Target, a PPC domain-containing protein: MNMEAISGQFQCYPLRLHPGQEIYSSLLKFVRSNHLTSAFILTCVGSVTKAHLRMTNTEATKHYEGHFEIVSLVGTLSGGEKGHLHICLSNERGEVIGGHVMGDLIVYTTAEVMIGSCKISLSPDQWIQKQDMTN

Starting minibinder, 82 residues: GLSFDEQLEQLAALLDQYMADNATPDDPPNDPKNNPKARARVRRLAERALRVVDALARQGIDVTVIFPNQNTGERSEFRLRD

The two are predicted to dock like this:
């Protein structure tokens, strides 16, 4: 069912991560420190030296070391208690690896992340008015 | 209102300044002349973000980029408007 639009706010937060920082835990900490409740990754650029990934349809995980460009990092951070992230990395030869992020995404040079967060703001009067409009 | 390219230039400049303000000594040089890939990376971040959020703004969603100083917690804002 498609309800009439509720006035909403969408906020974007840039974050820079530095050499040696671990991306997964740093993103969760940023979300908690800024009191975000519905955070997700809008986009990310940067490079890593390490990644710990789980592959599709397997419980096995792999640890990668090298110099990788972040092709994509996507997923949810919610309120900072736990994330669900997937990553795609490329190496110097253009080979691509990816999977579910378990952790140990260690920044090589820097990583820049744009974190998105949605907020729905309703006053009691505004909430009542919107329900009346939909009925 | 501003065109997409005009908003992109504004956002990219603000992001570039934000990243410089939050740089550490371990970071590669920020200087665009000595590290042109860093500037291209920030512009790429800005463009990807703007393509999504510009669409939201056109649908009437209030879209704001919030720049919290990572040391002090002080904030500045950039609002997208149609």
């Amino acid at each position: 069912m498609n309800m009439e639009a509720i006035s909403g706010q969408f906020q974007c937060y840039p974050l820079r991560l530095h050499p040696g920082q671990e991306i997964y835990s740093s993103l969760l900490k940023f979300v908690r420190s800024n009191h975000l409740t519905s955070a997700f990754i809008l986009t990310c650029v940067g490079s890593v030296t390490k990644a710990h990934l789980r592959m599709t349809n397997t419980e096995a995980t792999k640890h990668y070391e090298g110099h990788f460009e972040i092709v994509s990092l996507v997923g949810t951070l919610s309120g900072g208690e736990k994330g669900h992230l997937h990553i795609c990395l490329s190496n110097e030869r253009g080979e691509v690896i990816g999977g579910h992020v378990m952790g140990d995404l260690i920044v090589y040079t820097t990583a820049e992340v744009m974190i998105g967060s949605c907020k729905i703001s309703l006053s009691p009067d505004q909430w009542i008015q919107k329900q009346d409009m939909t009925n | 209102g501003l065109s997409f390219d005009e908003q992109l230039e504004q956002l990219a400049a603000l992001l570039d300044q934000y990243m410089a303000d939050n740089a550490t000594p371990d970071d590669p040089p920020n200087d665009p002349k000595n590290n042109p890939k860093a500037r291209a990376r920030v512009r790429r971040l800005a463009e990807r973000a703007l393509r999504v959020v510009d669409a939201l703004a056109r649908q009437g969603i209030d879209v704001t980029v919030i720049f919290p100083n990572q040391n002090t917690g002080e904030r500045s804002e950039f609002r997208l408007r149609d």

The site is mostly β-strand. The binder's first strand pairs with the target's backbone at Phe10 and Cys12, while its two helices cover a largely nonpolar patch including target Pro14, Leu42 and Met114. Alongside lies a polar cluster of target Arg16, His18 and Glu112.

Every binding verdict here rests on a predicted structure, so both are computed rather than measured. Each mutant is made from the parent, the best design so far.

## Mutant 1: positions 45, 48 and 75

Problem: If the binder carried p.Leu45Arg/p.Arg48Gln/p.Arg75Leu, would its predicted binding get stronger?

Solution: No, it is predicted to weaken sharply. In the parent, Leu45 on the second helix nestles against target residues 43–45 and 112–114. The mutant cannot be placed reliably on the target. Burying a charge at position 45 is a plausible cause, though the other substitutions may contribute.

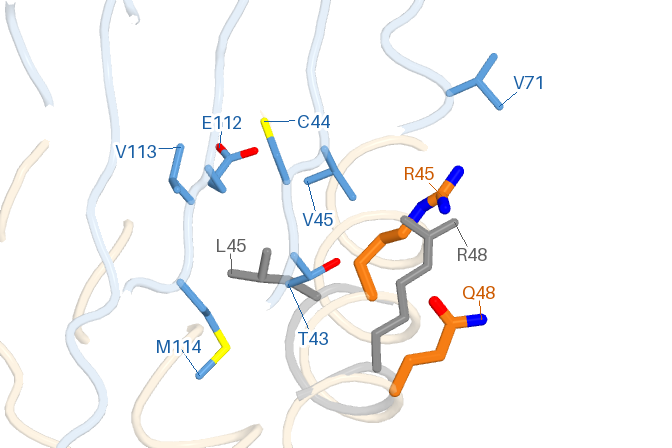
Substitutions p.Leu45Arg/p.Arg48Gln near target Thr43, Val45 and Met114, with old side chains gray, new ones orange and target residues blue. Here and below, any dashes link polar atoms that lie close in one sampled model; the discussion ignores those that don't recur across predictions.

## Mutant 2: position 41

Problem: Is the p.Arg41Glu variant a stronger predicted binder than the parent?

Solution: No, it is modelled as far weaker. Binder Arg41 forms a salt bridge with target Glu112 and a hydrogen bond with Thr110. Glutamate would bring like charges together, which may explain why no convincing complex emerges.

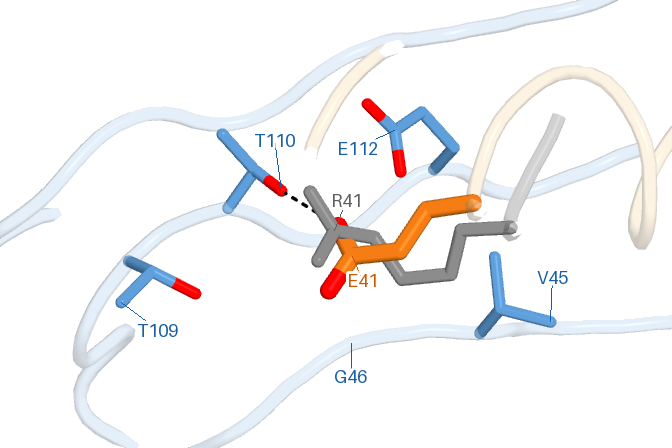
Substitution p.Arg41Glu near target Val45, Thr110 and Glu112.

## Mutant 3: positions 45, 56 and 67

Problem: Is p.Leu45Ile/p.Leu56Asp/p.Phe67His likely to strengthen binding?

Solution: No, predicted binding falls steeply. The parent's Leu56 and Phe67 rest on target Phe10 and Pro14, whereas the mutant's placement is uncertain. Polar replacements probably suit those nonpolar partners poorly, but their effect cannot be separated from that of binder Ile45.

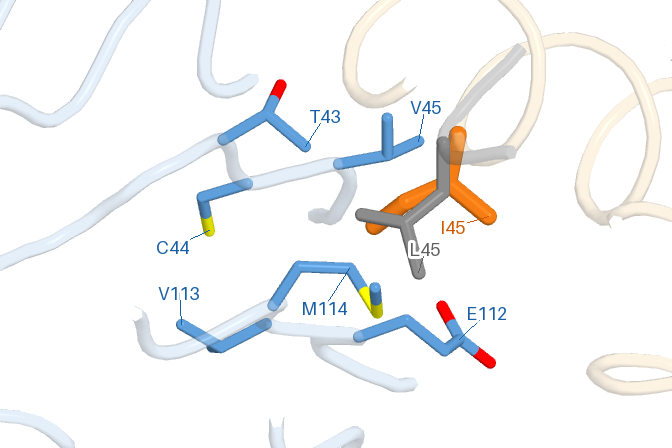
Substitution p.Leu45Ile near target Thr43, Val45 and Met114.

## Mutant 4: position 26

Problem: With p.Asp26Gln, would modelled binding get stronger?

Solution: No, it is expected to stay about the same. Either loop residue leans on target Pro19, a contact that seems not to need a charge.

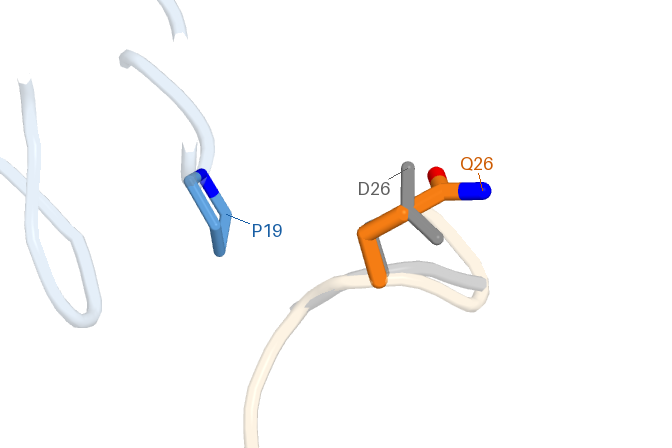
Substitution p.Asp26Gln beside target Pro19.

## Mutant 5: position 53

Problem: Is the p.Val53Leu variant predicted to bind more strongly than the parent?

Solution: Yes, it is modelled as stronger and becomes the parent. From the second helix, valine reaches only target Phe10. Leucine also reaches Cys12 and Leu42, apparently filling this hydrophobic patch better. Elsewhere, binder Asp27 gains a salt bridge to target Arg16.

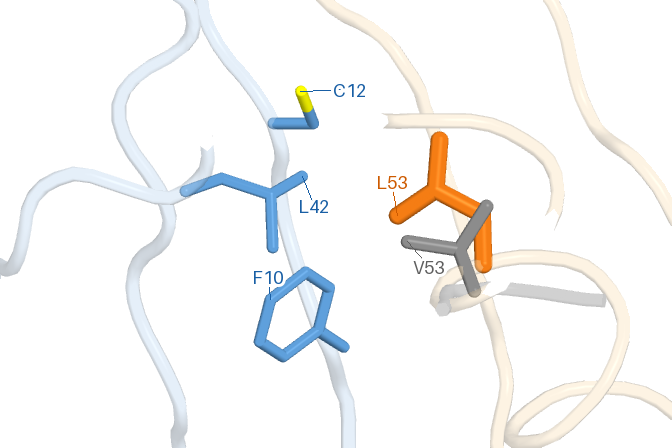
Substitution p.Val53Leu among target Phe10, Cys12 and Leu42.

## Mutant 6: position 70

Problem: Is p.Gln70Leu likely to strengthen binding?

Solution: No, it weakens predicted binding. From a binder loop, Gln70 touches target Leu15 and hydrogen-bonds to the backbone of Arg16. Leucine's side chain cannot make that bond and finds no lasting contact, which probably explains the loss.

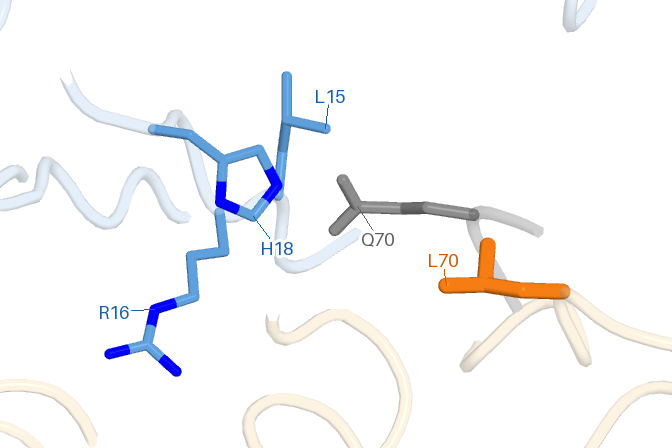
Substitution p.Gln70Leu near target Leu15, Arg16 and His18.

## Mutant 7: positions 56, 64 and 75

Problem: If the binder carried p.Leu56Trp/p.Thr64Met/p.Arg75Tyr, would computed binding improve?

Solution: No, it is predicted to weaken greatly. Binder Trp56 still meets target Phe10, and binder Met64 keeps the strand pairing, but position 75 loses its hydrogen bond to target Asn34. Distant contacts with target Arg16 and Met114 also disappear, suggesting that together the substitutions unsettle the fit.

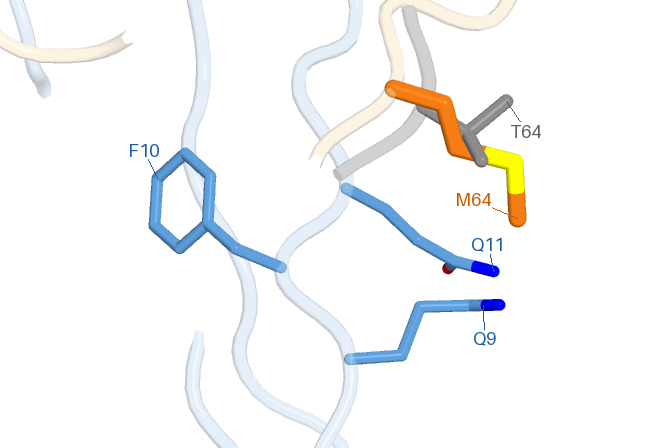
Substitution p.Thr64Met beside target Gln9, Phe10 and Gln11.

## Mutant 8: positions 18, 62 and 75

Problem: Is the p.Tyr18Leu/p.Asp62Lys/p.Arg75Ile variant a stronger predicted binder than the parent?

Solution: No, it is computed to be much weaker. On the binder's first helix, Leu18 still touches target Pro14 but loses tyrosine's hydrogen bond to that backbone. Position 75 loses its bond to target Asn34, while position 62 keeps its strand pairing. The missing bonds may matter, but neither is tested alone.

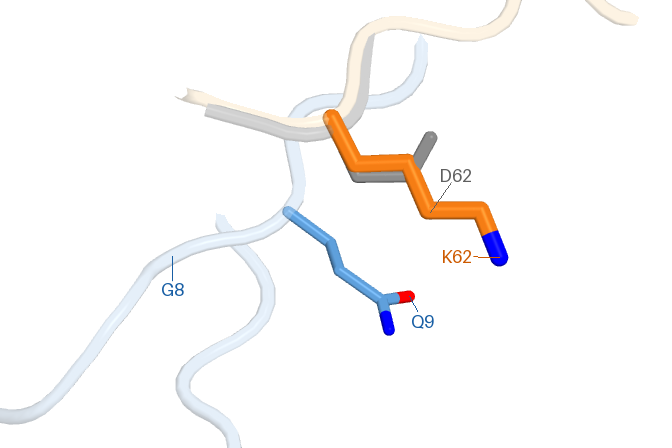
Substitution p.Asp62Lys beside target Gly8 and Gln9.

## Mutant 9: position 30

Problem: Is p.Asn30Phe likely to strengthen binding?

Solution: No, the prediction is roughly neutral. This loop position trades a hydrogen bond with target Arg16 for packing against it, and binder Asp27 loses its salt bridge. Gains and losses may cancel.

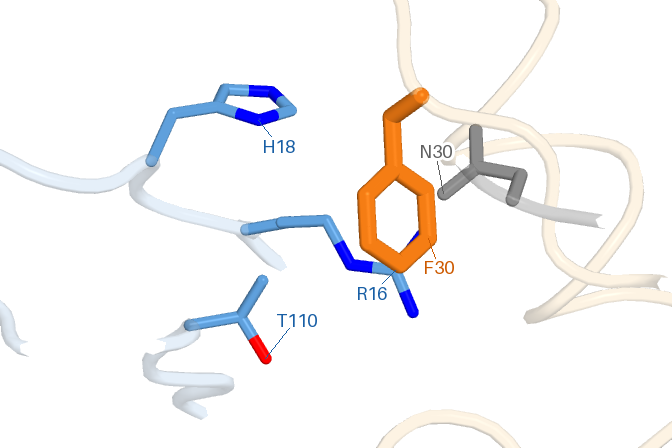
Substitution p.Asn30Phe near target Arg16, His18 and Thr110, with the parent overlaid on the new pose.

## Mutant 10: positions 45, 48 and 70

Problem: With p.Leu45Met/p.Arg48Lys/p.Gln70Lys, would predicted binding get stronger?

Solution: No, it is expected to drop sharply. Binder Met45 misses target Thr43 and Cys44, which leucine touches, although binder Lys48 stays on Thr43. Position 70 loses its bond to the target's Arg16 backbone. Either loss could contribute.

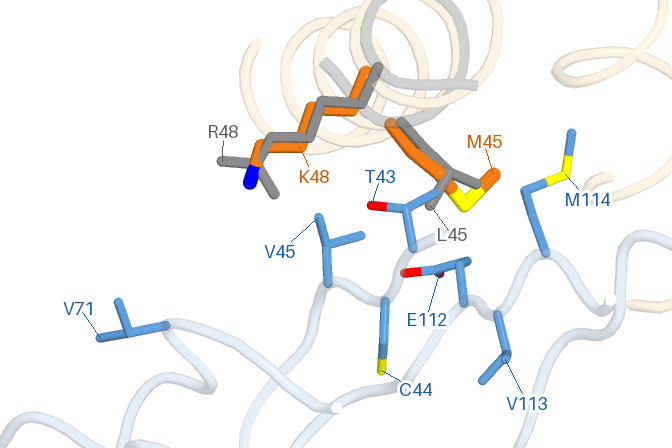
Substitutions p.Leu45Met/p.Arg48Lys near target Thr43, Cys44 and Met114.

## Mutant 11: position 42

Problem: Is the p.Val42Thr variant predicted to bind more strongly than the parent?

Solution: Yes, it is modelled as stronger and is carried forward. Valine on the second helix has no consistent target contact, and threonine only grazes target Glu112. A hydroxyl may suit that charged neighborhood, and binder Arg41 and Gln70 gain packing, but other contacts vanish and the cause remains unclear.

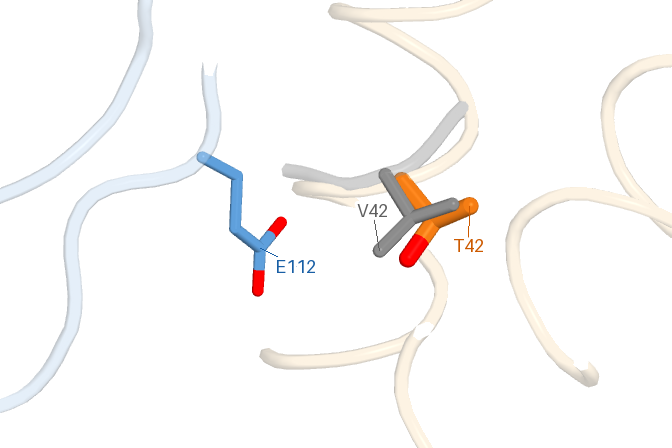
Substitution p.Val42Thr near target Glu112.

## Mutant 12: position 64

Problem: Is p.Thr64His likely to strengthen binding?

Solution: No, predicted binding hardly moves. This strand position pairs with target Phe10 and Cys12 through its backbone, which histidine preserves.

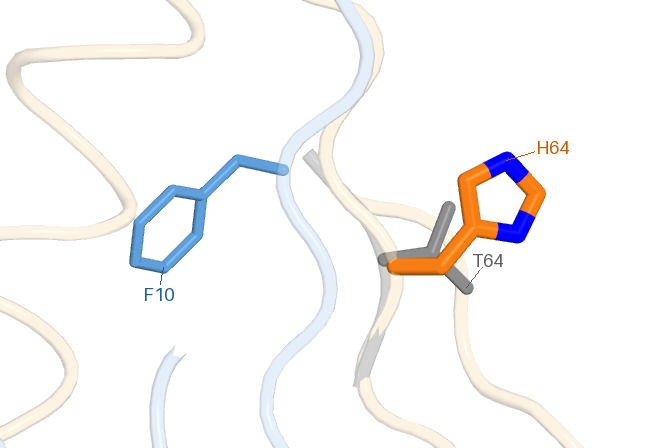
Substitution p.Thr64His beside target Phe10.

## Mutant 13: position 30 again

Problem: If the binder carried p.Asn30Ser, would modelled binding get stronger?

Solution: No, it is predicted to stay about the same. In this parent, Asn30 only brushes target Arg16, so little seems lost when serine falls out of contact.

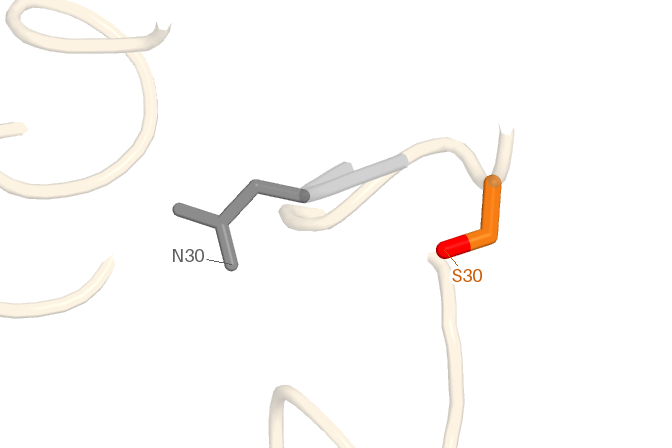
Substitution p.Asn30Ser, with the parent overlaid on the new pose and no target residue near enough to draw.

## Mutant 14: positions 26, 52 and 68

Problem: Is the p.Asp26Ala/p.Val52Glu/p.Pro68Ile variant a stronger predicted binder than the parent?

Solution: Yes, it is computed to be stronger, and all three substitutions join the parent. On the binder's first strand, Ile68 keeps target Tyr13 and exchanges target Phe30 for Asn34, while nearby binder Val65 gains target Pro14. Position 52 still rests on target Leu42, and position 26 still skims target Pro19. Removing proline may let the strand settle, but no single substitution can take the credit.

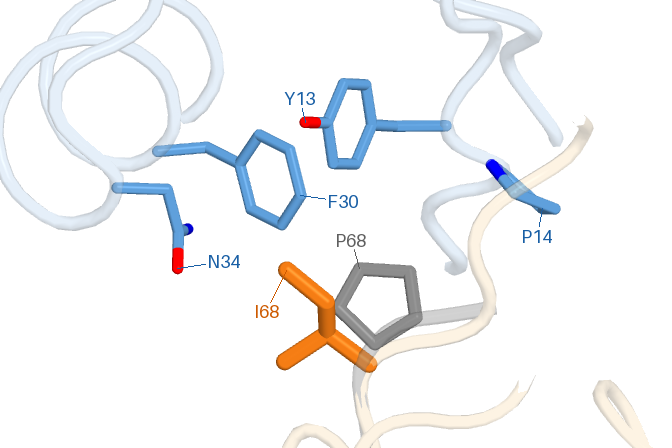
Substitution p.Pro68Ile near target Tyr13, Pro14, Phe30 and Asn34.

## Mutant 15: position 23

Problem: Is p.Ala23Thr likely to strengthen binding?

Solution: No, it is predicted to make little difference. Both loop residues make only glancing contact with target Arg16 and His18.

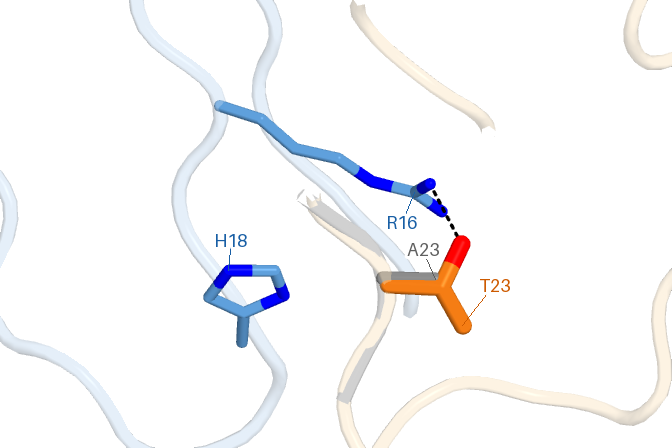
Substitution p.Ala23Thr near target Arg16 and His18.

## Mutant 16: positions 22, 44 and 66

Problem: With p.Asn22Tyr/p.Arg44Glu/p.Ile66Val, would computed binding improve?

Solution: No, it is predicted to weaken instead. Binder Val66 retains isoleucine's contacts, and binder Glu44 settles against target Val45. However, position 22 loses its backbone hydrogen bond to target His18, and the adjoining loop loses contacts with target His18 and Arg16. Disturbing this polar cluster is a possible cause.

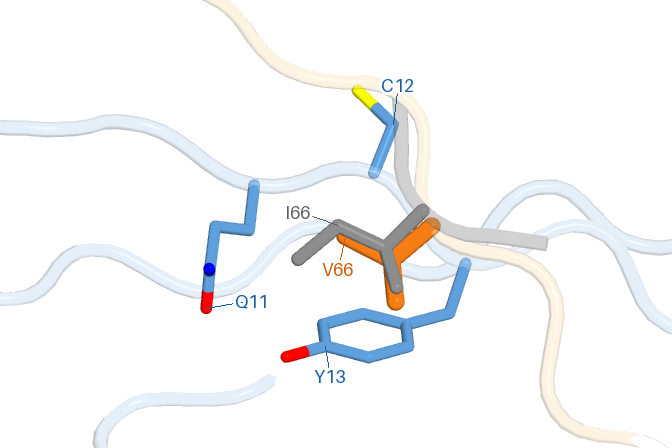
Substitution p.Ile66Val beside target Gln11, Cys12 and Tyr13.

## Mutant 17: position 53 again

Problem: Is the p.Leu53Trp variant a stronger predicted binder than the parent?

Solution: No, it is modelled as weaker. Tryptophan keeps target Phe10 and Cys12 but loses Leu42, and binder Ala49 parts from target Met114. The ring is probably too bulky for the helix to sit closely.

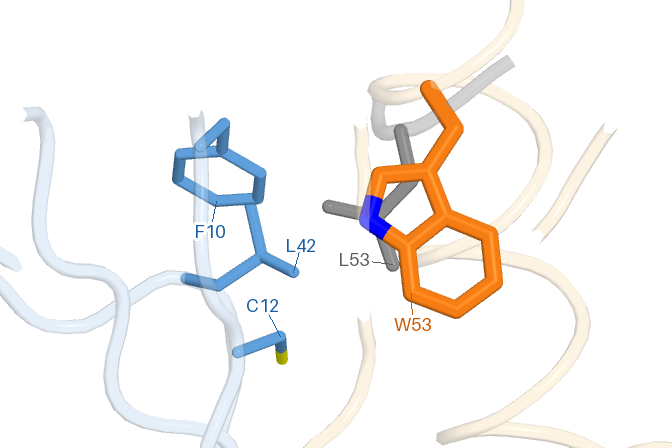
Substitution p.Leu53Trp among target Phe10, Cys12 and Leu42.

## What the target wants

The best design carries p.Asp26Ala/p.Val42Thr/p.Val52Glu/p.Val53Leu/p.Pro68Ile. Its interface is confidently modelled, and its predicted binding is far better than the starting design's.

Its sequence: GLSFDEQLEQLAALLDQYMADNATPADPPNDPKNNPKARARTRRLAERALRELDALARQGIDVTVIFINQNTGERSEFRLRD

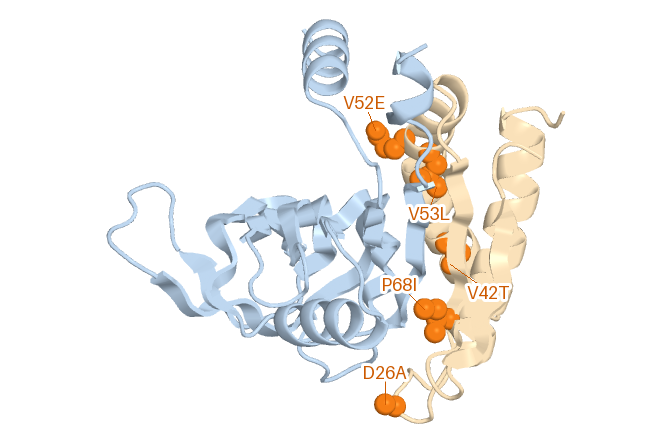
The final complex, with the target pale blue, the binder pale orange and substituted side chains as orange spheres.

The predictions favor a binder strand paired with target Phe10 and Cys12, backed by a closely fitting helix. On that helix, leucine at position 53 does better than smaller valine or larger tryptophan. Binder Arg41 complements target Glu112, and threonine is preferred to valine next door at 42. Binder Leu45 also looks worth keeping, though it is only ever replaced in combination.

Around this core, the predictions favor binder Gln70 bonding to the target backbone, and probably binder Tyr18 doing likewise. The binder's Ala26, Glu52 and Ile68 are supported as a set, while positions 23, 30 and 64 tolerate the single substitutions tried. The models argue against a negative charge at 41, excess bulk at 53 and side chains at 70 that give up the hydrogen bond.